Client: The target is CoA pyrophosphatase from Cellvibrio, and the sequence may be one domain of it.
Target sequence: MDSRARAAVILLLSRGDSPALLFTKRALHLRRHPGEVCFPGGMHEPQDLNLLATALREMEEEIGLPPDQVTVLGRLPDFHTRAGTEVASFVASMDASYPLVPCLSELDSVFWVPLALFENGLKVRVDHFEKGNHTYQIPVYHYQGYEIWGFTAAVTERFLKVVQQANLPK
Starting binder, 84 residues: MDKIEAKINFLLYMPIGESYEEFRKLAIEDLKNKGLDITEEEFDKLAIEYAENRPKNPEDLTEEQKKNGRAMFLMFLEEKVRKR

Folding the sequences together gives this model.
């Protein structure tokens, strides 16, 4: 009976030999999480057939990227926000030259972080977070004045393990 | 799907524990023990083929695919190599 809050985000990876990951920075005037760095995405809505549909709908709304411009590559294990929202995290590839149209009412900016840079000092600290009887360690990354932390950083860290297993070009 | 995309797709759908290259090495050795010989390039092409034939939405995977993905891939690989 109780519906759990469900959300979906999408990690957009640029195609090519030097892949990068796309992030958004939320607009400062927003009530929730102003100025936070996030992946494209949002809350499930009744019209969404599934959580992938949620991620794709929010992607198109937020950055103007139509679903037919991405190739869905898979899904990471689900993560929870501090508020307890369960979030599906999809991974997809896109052409980095596609002309994005950021929704300026929702976003301050959109930016790419080359995957190679994450291995070379973007992690500036590790935050500790307690929930119940468990302590979680979540990295914090800095890139060109952006701070990536919390849920977004945790998902990024998990994806970077996949990148390491794939041994992608440096 | 290019090679980078295929590796990521492969690793996202099939948690193998080891690197892609180590898994590939072990799979090729397993086939060789069965009298079947393929190159790393042939393996990569079949991995791409496997990735491209899976449902586009990961939620549409069968329970067997979710639970037994490693074994199912290895069976696919062997079947394809035997048919060459």
């Amino acid at each position: 009976m109780d519906s759990r809050a469900r959300a979906a985000v999408i990690l957009l990876l640029s195609r090519g030999d030097s892949p990068a990951l796309l992030f958004t920075k939320r607009a400062l005037h927003l009530r929730r999480h102003p100025g936070e760095v996030c992946f494209p995405g949002g809350m499930h809505e009744p019209q969404d057939l599934n959580l992938l549909a949620t991620a794709l709908r929010e992607m198109e709304e937020e950055i103007g990227l139509p679903p037919d411009q991405v190739t869905v590559l898979g899904r990471l294990p689900d993560f929870h926000t501090r508020a307890g929202t369960e979030v599906a995290s999809f991974v997809a590839s896109m052409d980095a030259s596609y002309p994005l149209v950021p929704c300026l009412s929702e976003l301050d900016s959109v930016f790419w972080v080359p995957l190679a840079l994450f291995e070379n000092g973007l992690k500036v600290r590790v935050d500790h977070f307690e929930k119940g009887n468990h302590t979680y360690q979540i990295p914090v990354y800095h890139y060109q004045g952006y701070e990536i932390w919390g849920f977004t950083a945790a998902v990024t860290e998990r994806f970077l393990k996949v990148v390491q297993q794939a041994n992608l070009p440096k | 799907m290019d090679k980078i995309e295929a590796k990521i797709n492969f690793l996202l759908y099939m948690p193998i524990g080891e690197s892609y290259e180590e898994f590939r090495k072990l799979a090729i050795e397993d086939l060789k023990n069965k009298g079947l010989d393929i190159t790393e390039e042939e393996f990569d092409k079949l991995a791409i083929e496997y990735a491209e034939n899976r449902p586009k939405n990961p939620e549409d995977l069968t329970e067997e695919q979710k639970k037994n993905g490693r074994a199912m891939f290895l069976m696919f690989l062997e079947e394809k190599v035997r048919k060459r």
The structures and effects discussed here are all computed, what a prediction model expects, and real binding may turn out differently. True or false: L11F + K56R + P58A strengthens binding to the target.

Consultant: False; predicted binding gets much weaker, so the starting design remains the working design. Leu11, on the binder's first helix, packs on the target's Gln165 and Ala166. Lys56 and Pro58 sit in a loop, where Lys56 only grazes the target's Val72 while Pro58 packs on Val72, Gly74, Arg75 and Phe90. The model finds no reliable placement for the mutant, so there are no new contacts to read. Ala58 is smaller than proline and probably gives up packing, but the three mutations can't be separated.

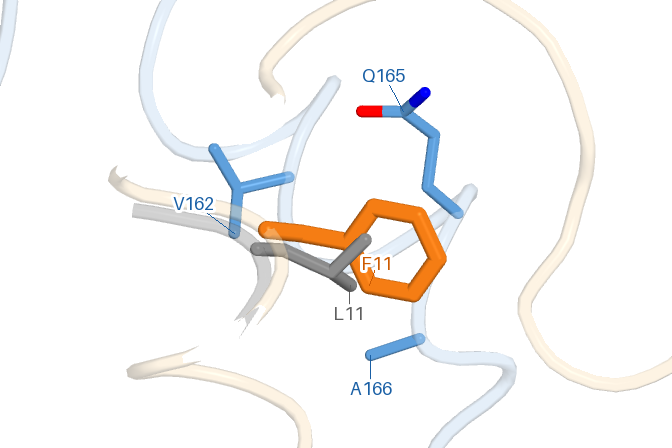
Close-up of L11F, with the old side chain in gray, the new one in orange and the target's Val162, Gln165 and Ala166 in blue. Dashes in these pictures mark polar contacts in a single prediction; the text goes by what most predictions agree on, which may be fewer bonds.

Client: Is E5Q + K7E + E59A harmful or helpful?

Consultant: Harmful, apparently, and by a large predicted margin; the working design stays. On helix 1, Glu5 forms a salt bridge with the target's Arg15 and a hydrogen bond to Ser93, while Lys7's side chain bonds to the backbone of Ala166. In the loop, Glu59 pairs with the target's Arg75 and bonds to the backbone of Leu51. E5Q and E59A each remove a charge facing an arginine, and K7E reverses one. Which of these matters stays open, because the mutant has no dependable pose.

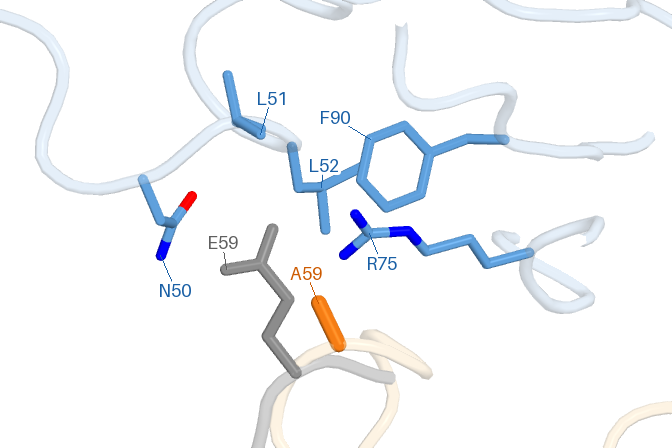
Close-up of E59A, laid onto the earlier design's pose, with the target's Asn50, Leu51, Leu52, Arg75 and Phe90.

Client: Which direction does binding move with E5L + L11M + N57H?

Consultant: Downward, in the prediction, though less drastically than in the first two mutants. The working design is unchanged. Leu5 still packs on the target's Arg15 and Leu73 and adds Leu13, but the salt bridge to Arg15 and the bond to Ser93 are gone. Met11 keeps Leu11's contacts with Gln165 and Ala166, and His57 keeps Asn57's contact with Leu52. Elsewhere, Lys7 and Glu59 lose their bonds to the target's backbone, and Ile8 comes off Leu73. An uncharged leucine can't pair with Arg15, which may be part of the cost.

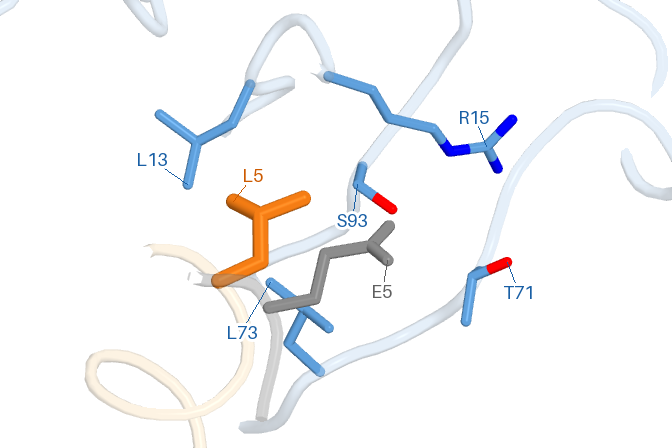
Close-up of E5L, with the target's Leu13, Arg15, Thr71, Leu73 and Ser93.

Client: Quick sanity check on I8Q: gain, loss, or wash?

Consultant: Loss, and a large one by prediction, so I8Q isn't carried forward. Ile8 is on helix 1, with its greasy side chain against the target's Leu73. No trustworthy pose emerges for Gln8, so its contacts are unknown. This is a single mutation, though, so the drop belongs to it. The likely reason is polarity: glutamine is a poor match for a greasy neighbor.

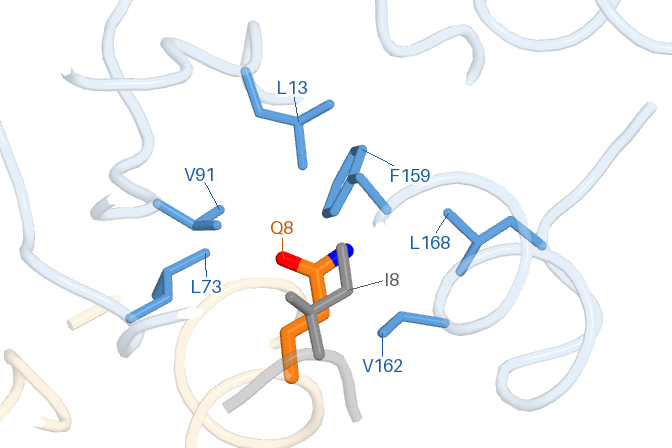
Close-up of I8Q, laid onto the earlier design's pose, with the target's Leu13, Leu73, Val91, Phe159, Val162 and Leu168.

Client: True or false: E21Y strengthens binding to the target.

Consultant: False; binding is predicted to get weaker, and the working design stands. Glu21, near the start of helix 2, lightly touches the target's Gln165, Ala166 and Asn167. Tyr21 holds no steady contact there. Ile8 picks up Leu168, but Glu5 no longer packs on Arg15 and Lys7 loses its bond to the backbone of Ala166. Tyrosine's bulk probably doesn't suit this spot.

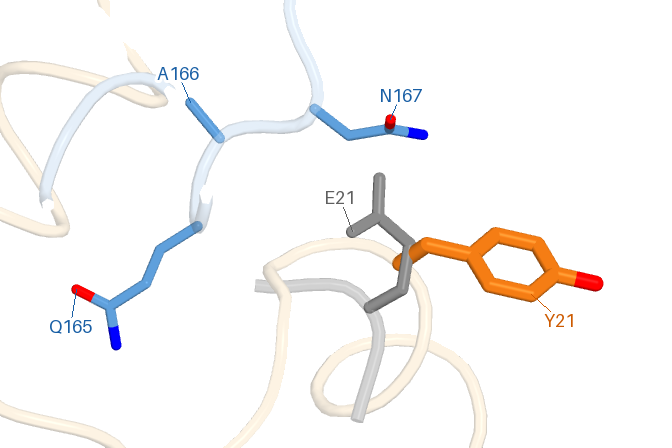
Close-up of E21Y, with the target's Gln165, Ala166 and Asn167.

Client: Is E59P harmful or helpful?

Consultant: Helpful, apparently: predicted binding is better, and E59P becomes part of the working design. The contacts don't explain why. Glu59 had its salt bridge with the target's Arg75, its bond to the backbone of Leu51, and packing on Asn50 and Leu51. Pro59 merely brushes Arg75. The binder's Asp60 now also lies near the target's Asp78 and Glu86, and Lys66 near Arg158, all pairs of like charge that shouldn't help.

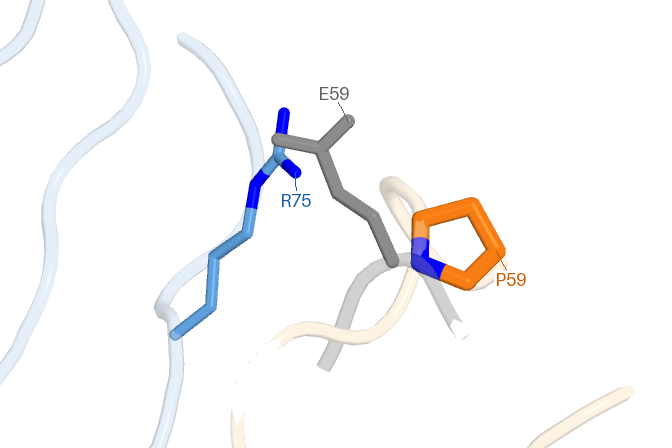
Close-up of E59P, with the old binder laid onto the new pose and the target's Arg75.

Client: Which direction does binding move with K56A, now that Pro59 is in place?

Consultant: Downward, and steeply, according to the prediction. The working design keeps Lys56. That loop residue makes only marginal contact with the target's Val72, too little to account for such a drop. The model can't place the Ala56 mutant with confidence either, so the cause remains unexplained. Still, it is a single mutation, so the loss is its own.

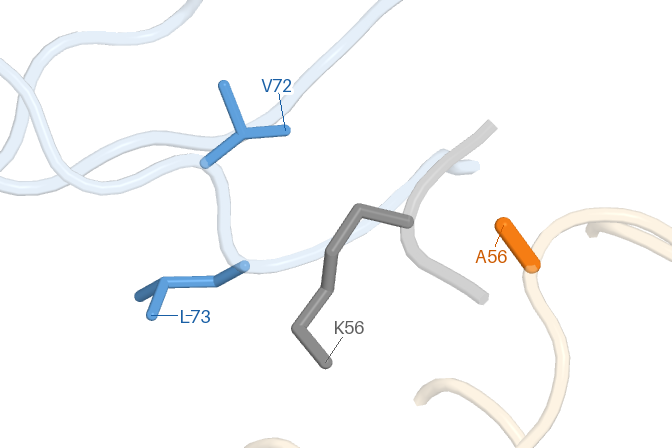
Close-up of K56A, laid onto the earlier design's pose, with the target's Val72 and Leu73.

Client: Quick sanity check on K7A + N9R + P58F: gain, loss, or wash?

Consultant: Loss, predicted to be large, and the working design doesn't change. Ala7 still packs on the target's Ala166 but lacks the lysine's bond to its backbone. On the same helix, Asn9 bonds to the backbone of the target's Leu73 and packs on it; Arg9 only packs. In the loop, Pro58 has a backbone hydrogen bond to Arg75 and packs on it, whereas Phe58 has no steady contact. Asn57 also comes away from Leu52. Phenylalanine may simply be too bulky at 58, but the mutations came together, so the blame is shared.

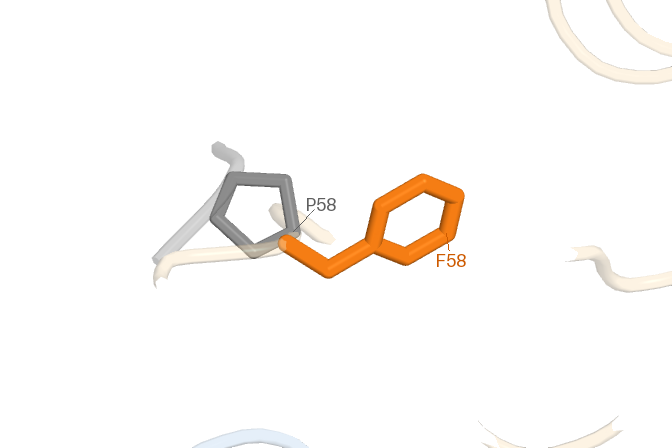
Close-up of P58F, with the old binder laid onto the new pose and no target residue near enough to be drawn.

Client: True or false: E5S + E21Q + P58V strengthens binding to the target.

Consultant: False; predicted binding is far weaker, and none of the three is kept. Ser5 still packs on the target's Leu73 but gives up Glu5's salt bridge with Arg15 and its bond to Ser93. Gln21 packs on Asn167, a little more than Glu21 managed. Val58 keeps the backbone hydrogen bond to Arg75 but loses the proline's packing on it. That lost packing may contribute, though this mutant can't isolate it.

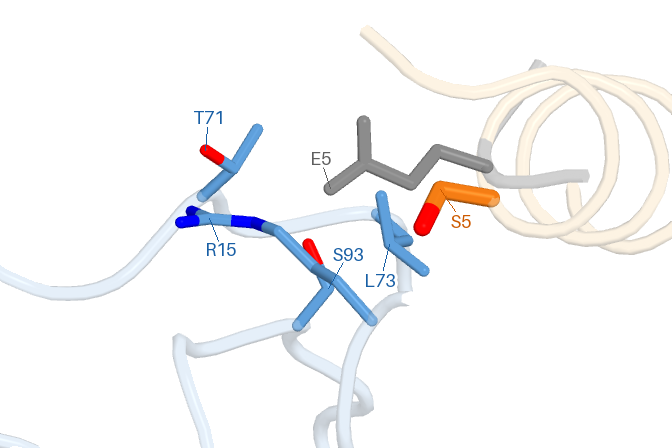
Close-up of E5S, with the target's Arg15, Thr71, Leu73 and Ser93.

Client: Is K7L + L12H + D60L harmful or helpful?

Consultant: Harmful, apparently, with a large predicted loss; the working design remains as it was. Leu12 is on helix 1 amid the target's Leu73, Gly74, Leu76, Val91 and Val162. Lys7 bonds to the backbone of Ala166. Asp60, in the loop, bonds to the backbone of Asp78 and packs on Pro77, despite like charges nearby. The mutant's pose is too uncertain to show what replaces these contacts. The more polar His12 is a plausible culprit in such greasy surroundings, but not a proven one.

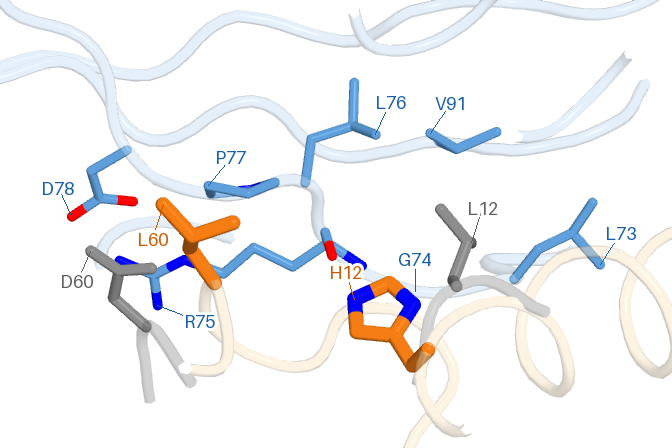
Close-up of L12H and D60L, laid onto the earlier design's pose, with the target's Leu73, Gly74, Arg75, Leu76, Pro77, Asp78 and Val91.

Client: Which direction does binding move with K3L + E5S + S19Y?

Consultant: Upward, by a large predicted margin, and all three mutations enter the working design. Position 3, on helix 1, has no steady target contact as either lysine or leucine. Ser5 keeps Leu73 but drops the salt bridge with Arg15 and the bond to Ser93. In the loop before helix 2, Ser19 packs on the target's Gln165, and Tyr19 covers Gln164 as well. Glu21 now packs on Asn167, while Lys7 lets go of Ala166. Tyrosine's larger aromatic side chain may help, but no mutant here tests the three separately.

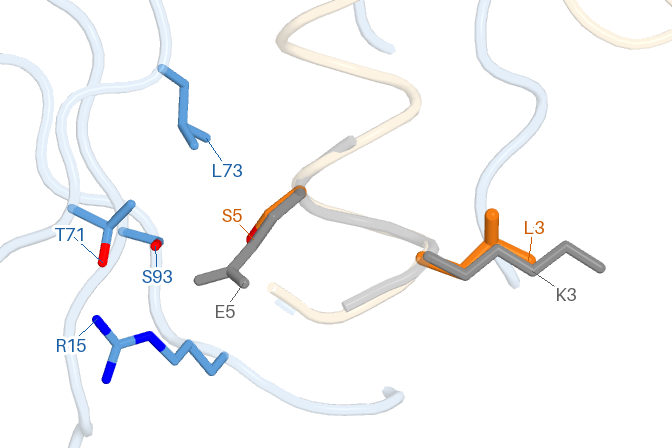
Close-up of K3L and E5S, with the target's Arg15, Thr71, Leu73 and Ser93.

Client: Quick sanity check on P59E, which puts the original glutamate back: gain, loss, or wash?

Consultant: Loss, a large one in the prediction, so Pro59 stays in the working design. Glu59 does recover its salt bridge with the target's Arg75. Lys7 packs on Ala166 again and Tyr13 on Gly74, while Asp60 leaves Arg75 and is no longer crowded by Asp78. On paper that looks favorable, so the contacts don't explain the drop. It does agree with the earlier gain from E59P: the prediction prefers proline here, salt bridge or not.

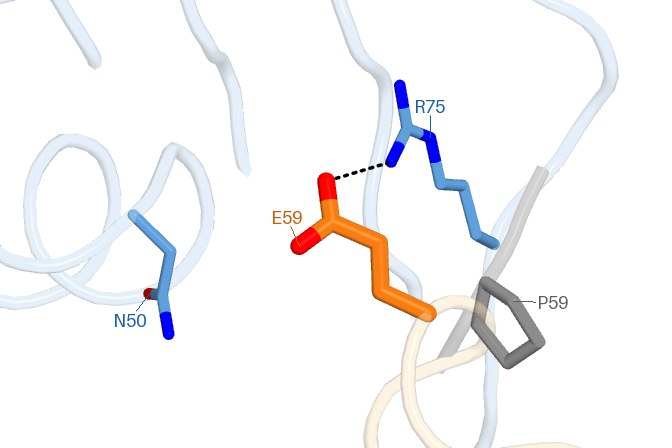
Close-up of P59E, with the target's Asn50 and Arg75.

Client: True or false: Y19D + Y20F + P58A strengthens binding to the target.

Consultant: False; binding is predicted to get much weaker, and the working design is retained. Asp19 gives up Tyr19's packing on Gln164, though it bonds to the target's Asn167. Phe20, on helix 2, preserves Tyr20's backbone-to-backbone hydrogen bond with Gln165 and even adds contacts with Ala166 and Asn167. Ala58, however, loses the proline's packing on Val72, Gly74 and Phe90, and Asn57 leaves Leu52. Alanine is probably too small to fill the proline's place, although the other two mutations may share the cost.

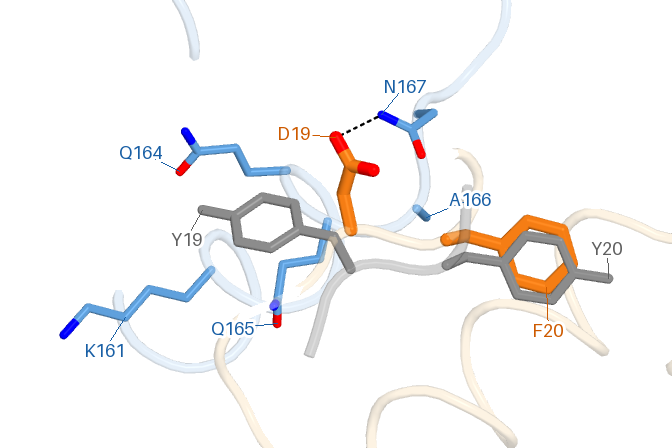
Close-up of Y19D and Y20F, with the target's Lys161, Gln164, Gln165, Ala166 and Asn167.

Client: Is I8W harmful or helpful?

Consultant: Harmful, apparently, and strongly so in the prediction; Ile8 stays in the working design. Ile8 now packs on the target's Leu73, Phe159 and Leu168. Trp8 touches more: Leu13, Pro19, Leu73, Leu115, Phe159 and Val163. But it loses Leu168, while Ile4 comes off Pro169 and Glu21 off Asn167. The tryptophan is probably too large, winning its own contacts at its neighbors' expense.

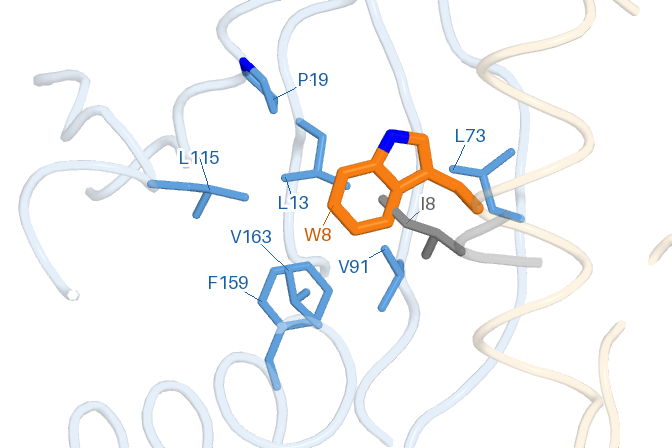
Close-up of I8W, with the target's Leu13, Pro19, Leu73, Val91, Leu115, Phe159 and Val163.

Client: Which direction does binding move with L11F + L12Q + E21R?

Consultant: Downward, with a large predicted drop that leaves the working design alone. Leu11 packs on the target's Val162, Gln165 and Ala166, and Leu12 sits in its greasy patch around Leu73, Leu76, Val91 and Val162. Glu21 packs on Asn167 and hydrogen-bonds to it. With no settled pose for the mutant, the fate of these contacts is unknown. Polar Gln12 is probably ill-suited to that patch, but the other two changes could matter too.

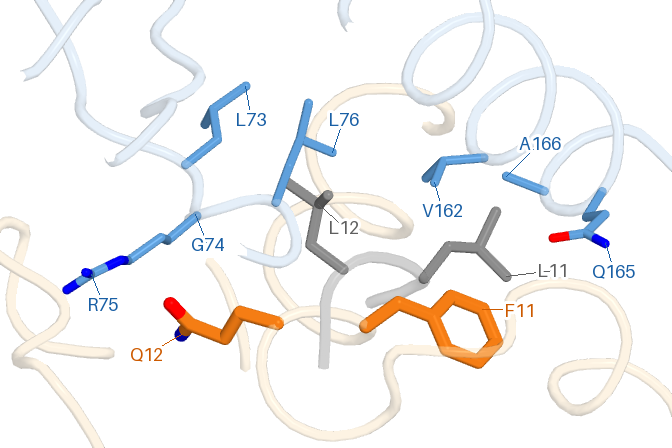
Close-up of L11F and L12Q, with the target's Leu73, Gly74, Arg75, Leu76, Val162, Gln165 and Ala166.

Client: Quick sanity check on K7E + L12Y + D60Q: gain, loss, or wash?

Consultant: Loss, again a large one by prediction, and the working design holds. Lys7 now just skims the target's Ala166 and Leu168, and Asp60 packs on Arg75 with the like-charged Asp78 nearby. Leu12 has the most contact to lose. The model offers no firm pose for the mutant. Tyr12 is bulkier and more polar than leucine, so it may fit poorly, but the result belongs to all three mutations.

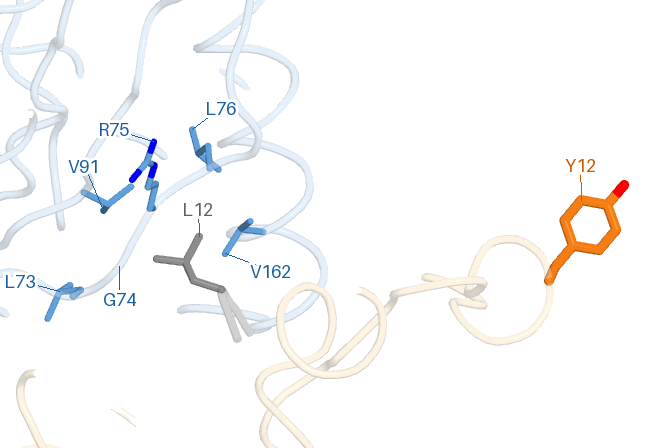
Close-up of L12Y, laid onto the earlier design's pose, with the target's Leu73, Gly74, Arg75, Leu76, Val91 and Val162.

Client: True or false: N9Y strengthens binding to the target.

Consultant: False; predicted binding is far weaker, and the working design keeps Asn9. Tyr9 still packs on the target's Leu73 but loses the asparagine's hydrogen bond to that residue's backbone. Met1 and Leu12 also come off Leu73, and Leu12 off Leu76. New bonds from Asp2 to the backbone of Gly16 and from Lys7 to that of Ala166 don't make up for it. Tyrosine's size probably disturbs the packing around it.

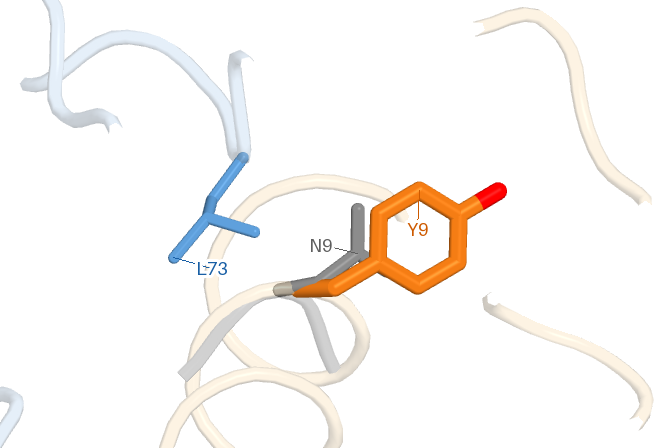
Close-up of N9Y, with the target's Leu73.

Client: Is D2E harmful or helpful?

Consultant: Harmful, apparently, with a large predicted loss, so Asp2 stays. It lies in the loop ahead of helix 1 and barely reaches the target's Arg15 and Gly16. Glu2 has the same charge and is only slightly longer, and the mutant gets no reliable pose. Such faint contacts don't explain so big an effect.

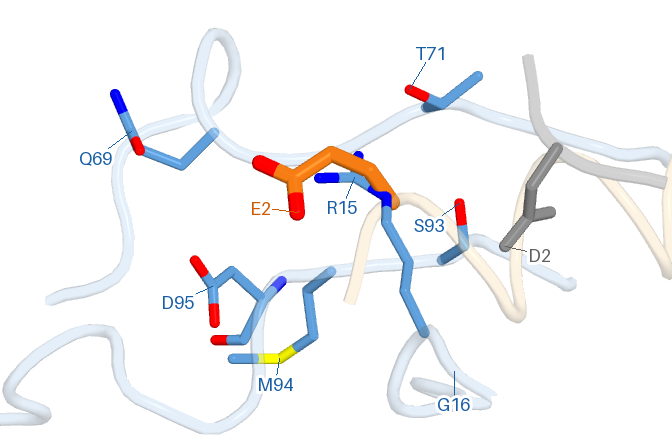
Close-up of D2E, laid onto the earlier design's pose, with the target's Arg15, Gly16, Gln69, Thr71, Ser93, Met94 and Asp95.

Client: Which design comes out best overall?

Consultant: The working design as it now stands: the starting binder with K3L + E5S + S19Y + E59P. It is predicted to bind far better than the start.
Final sequence: MDLISAKINFLLYMPIGEYYEEFRKLAIEDLKNKGLDITEEEFDKLAIEYAENRPKNPPDLTEEQKKNGRAMFLMFLEEKVRKR

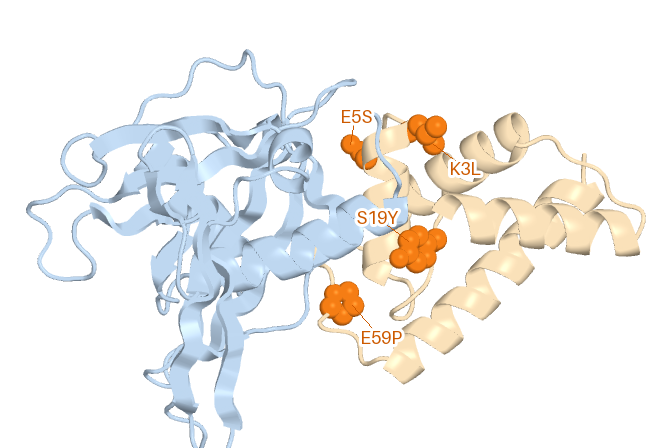
The whole final complex, with the target in pale blue, the binder in pale orange and the side chains that differ from the start as orange spheres.

Client: So what does this target want from a binder?

Consultant: The predictions favor a greasy face on helix 1. Leu12 belongs among the target's Leu73, Leu76, Val91 and Val162; histidine, glutamine and tyrosine there all appear in losing mutants, though never alone. Ile8 is clearer, since polar glutamine and oversized tryptophan each fail by themselves. Leu11 suits Val162 and Ala166, and neither phenylalanine nor methionine appears in an improved mutant. Between them, Asn9 should stay small and polar to bond with the backbone of Leu73; tyrosine alone is costly, and arginine sits in a losing mutant.

In the loop, Pro58 packs on Val72, Gly74 and Phe90, and every mutant with alanine, valine or phenylalanine there does worse, always alongside other changes. Pro59 has the firmest support: gaining it helps and reverting it hurts, even though glutamate can pair with Arg75. Lys56 and Asp2 are best left alone, for reasons the contacts don't show.

Near Gln164 and Gln165, a broad aromatic such as Tyr19 looks useful, and Glu21 beside Asn167 is preferable to tyrosine. Serine at position 5 is acceptable in the best design, but it also appears in a losing one, so its own worth is uncertain. The broader caution is to avoid polar or oversized side chains in the greasy patch, and not to count a new salt bridge or extra contact as a gain by itself.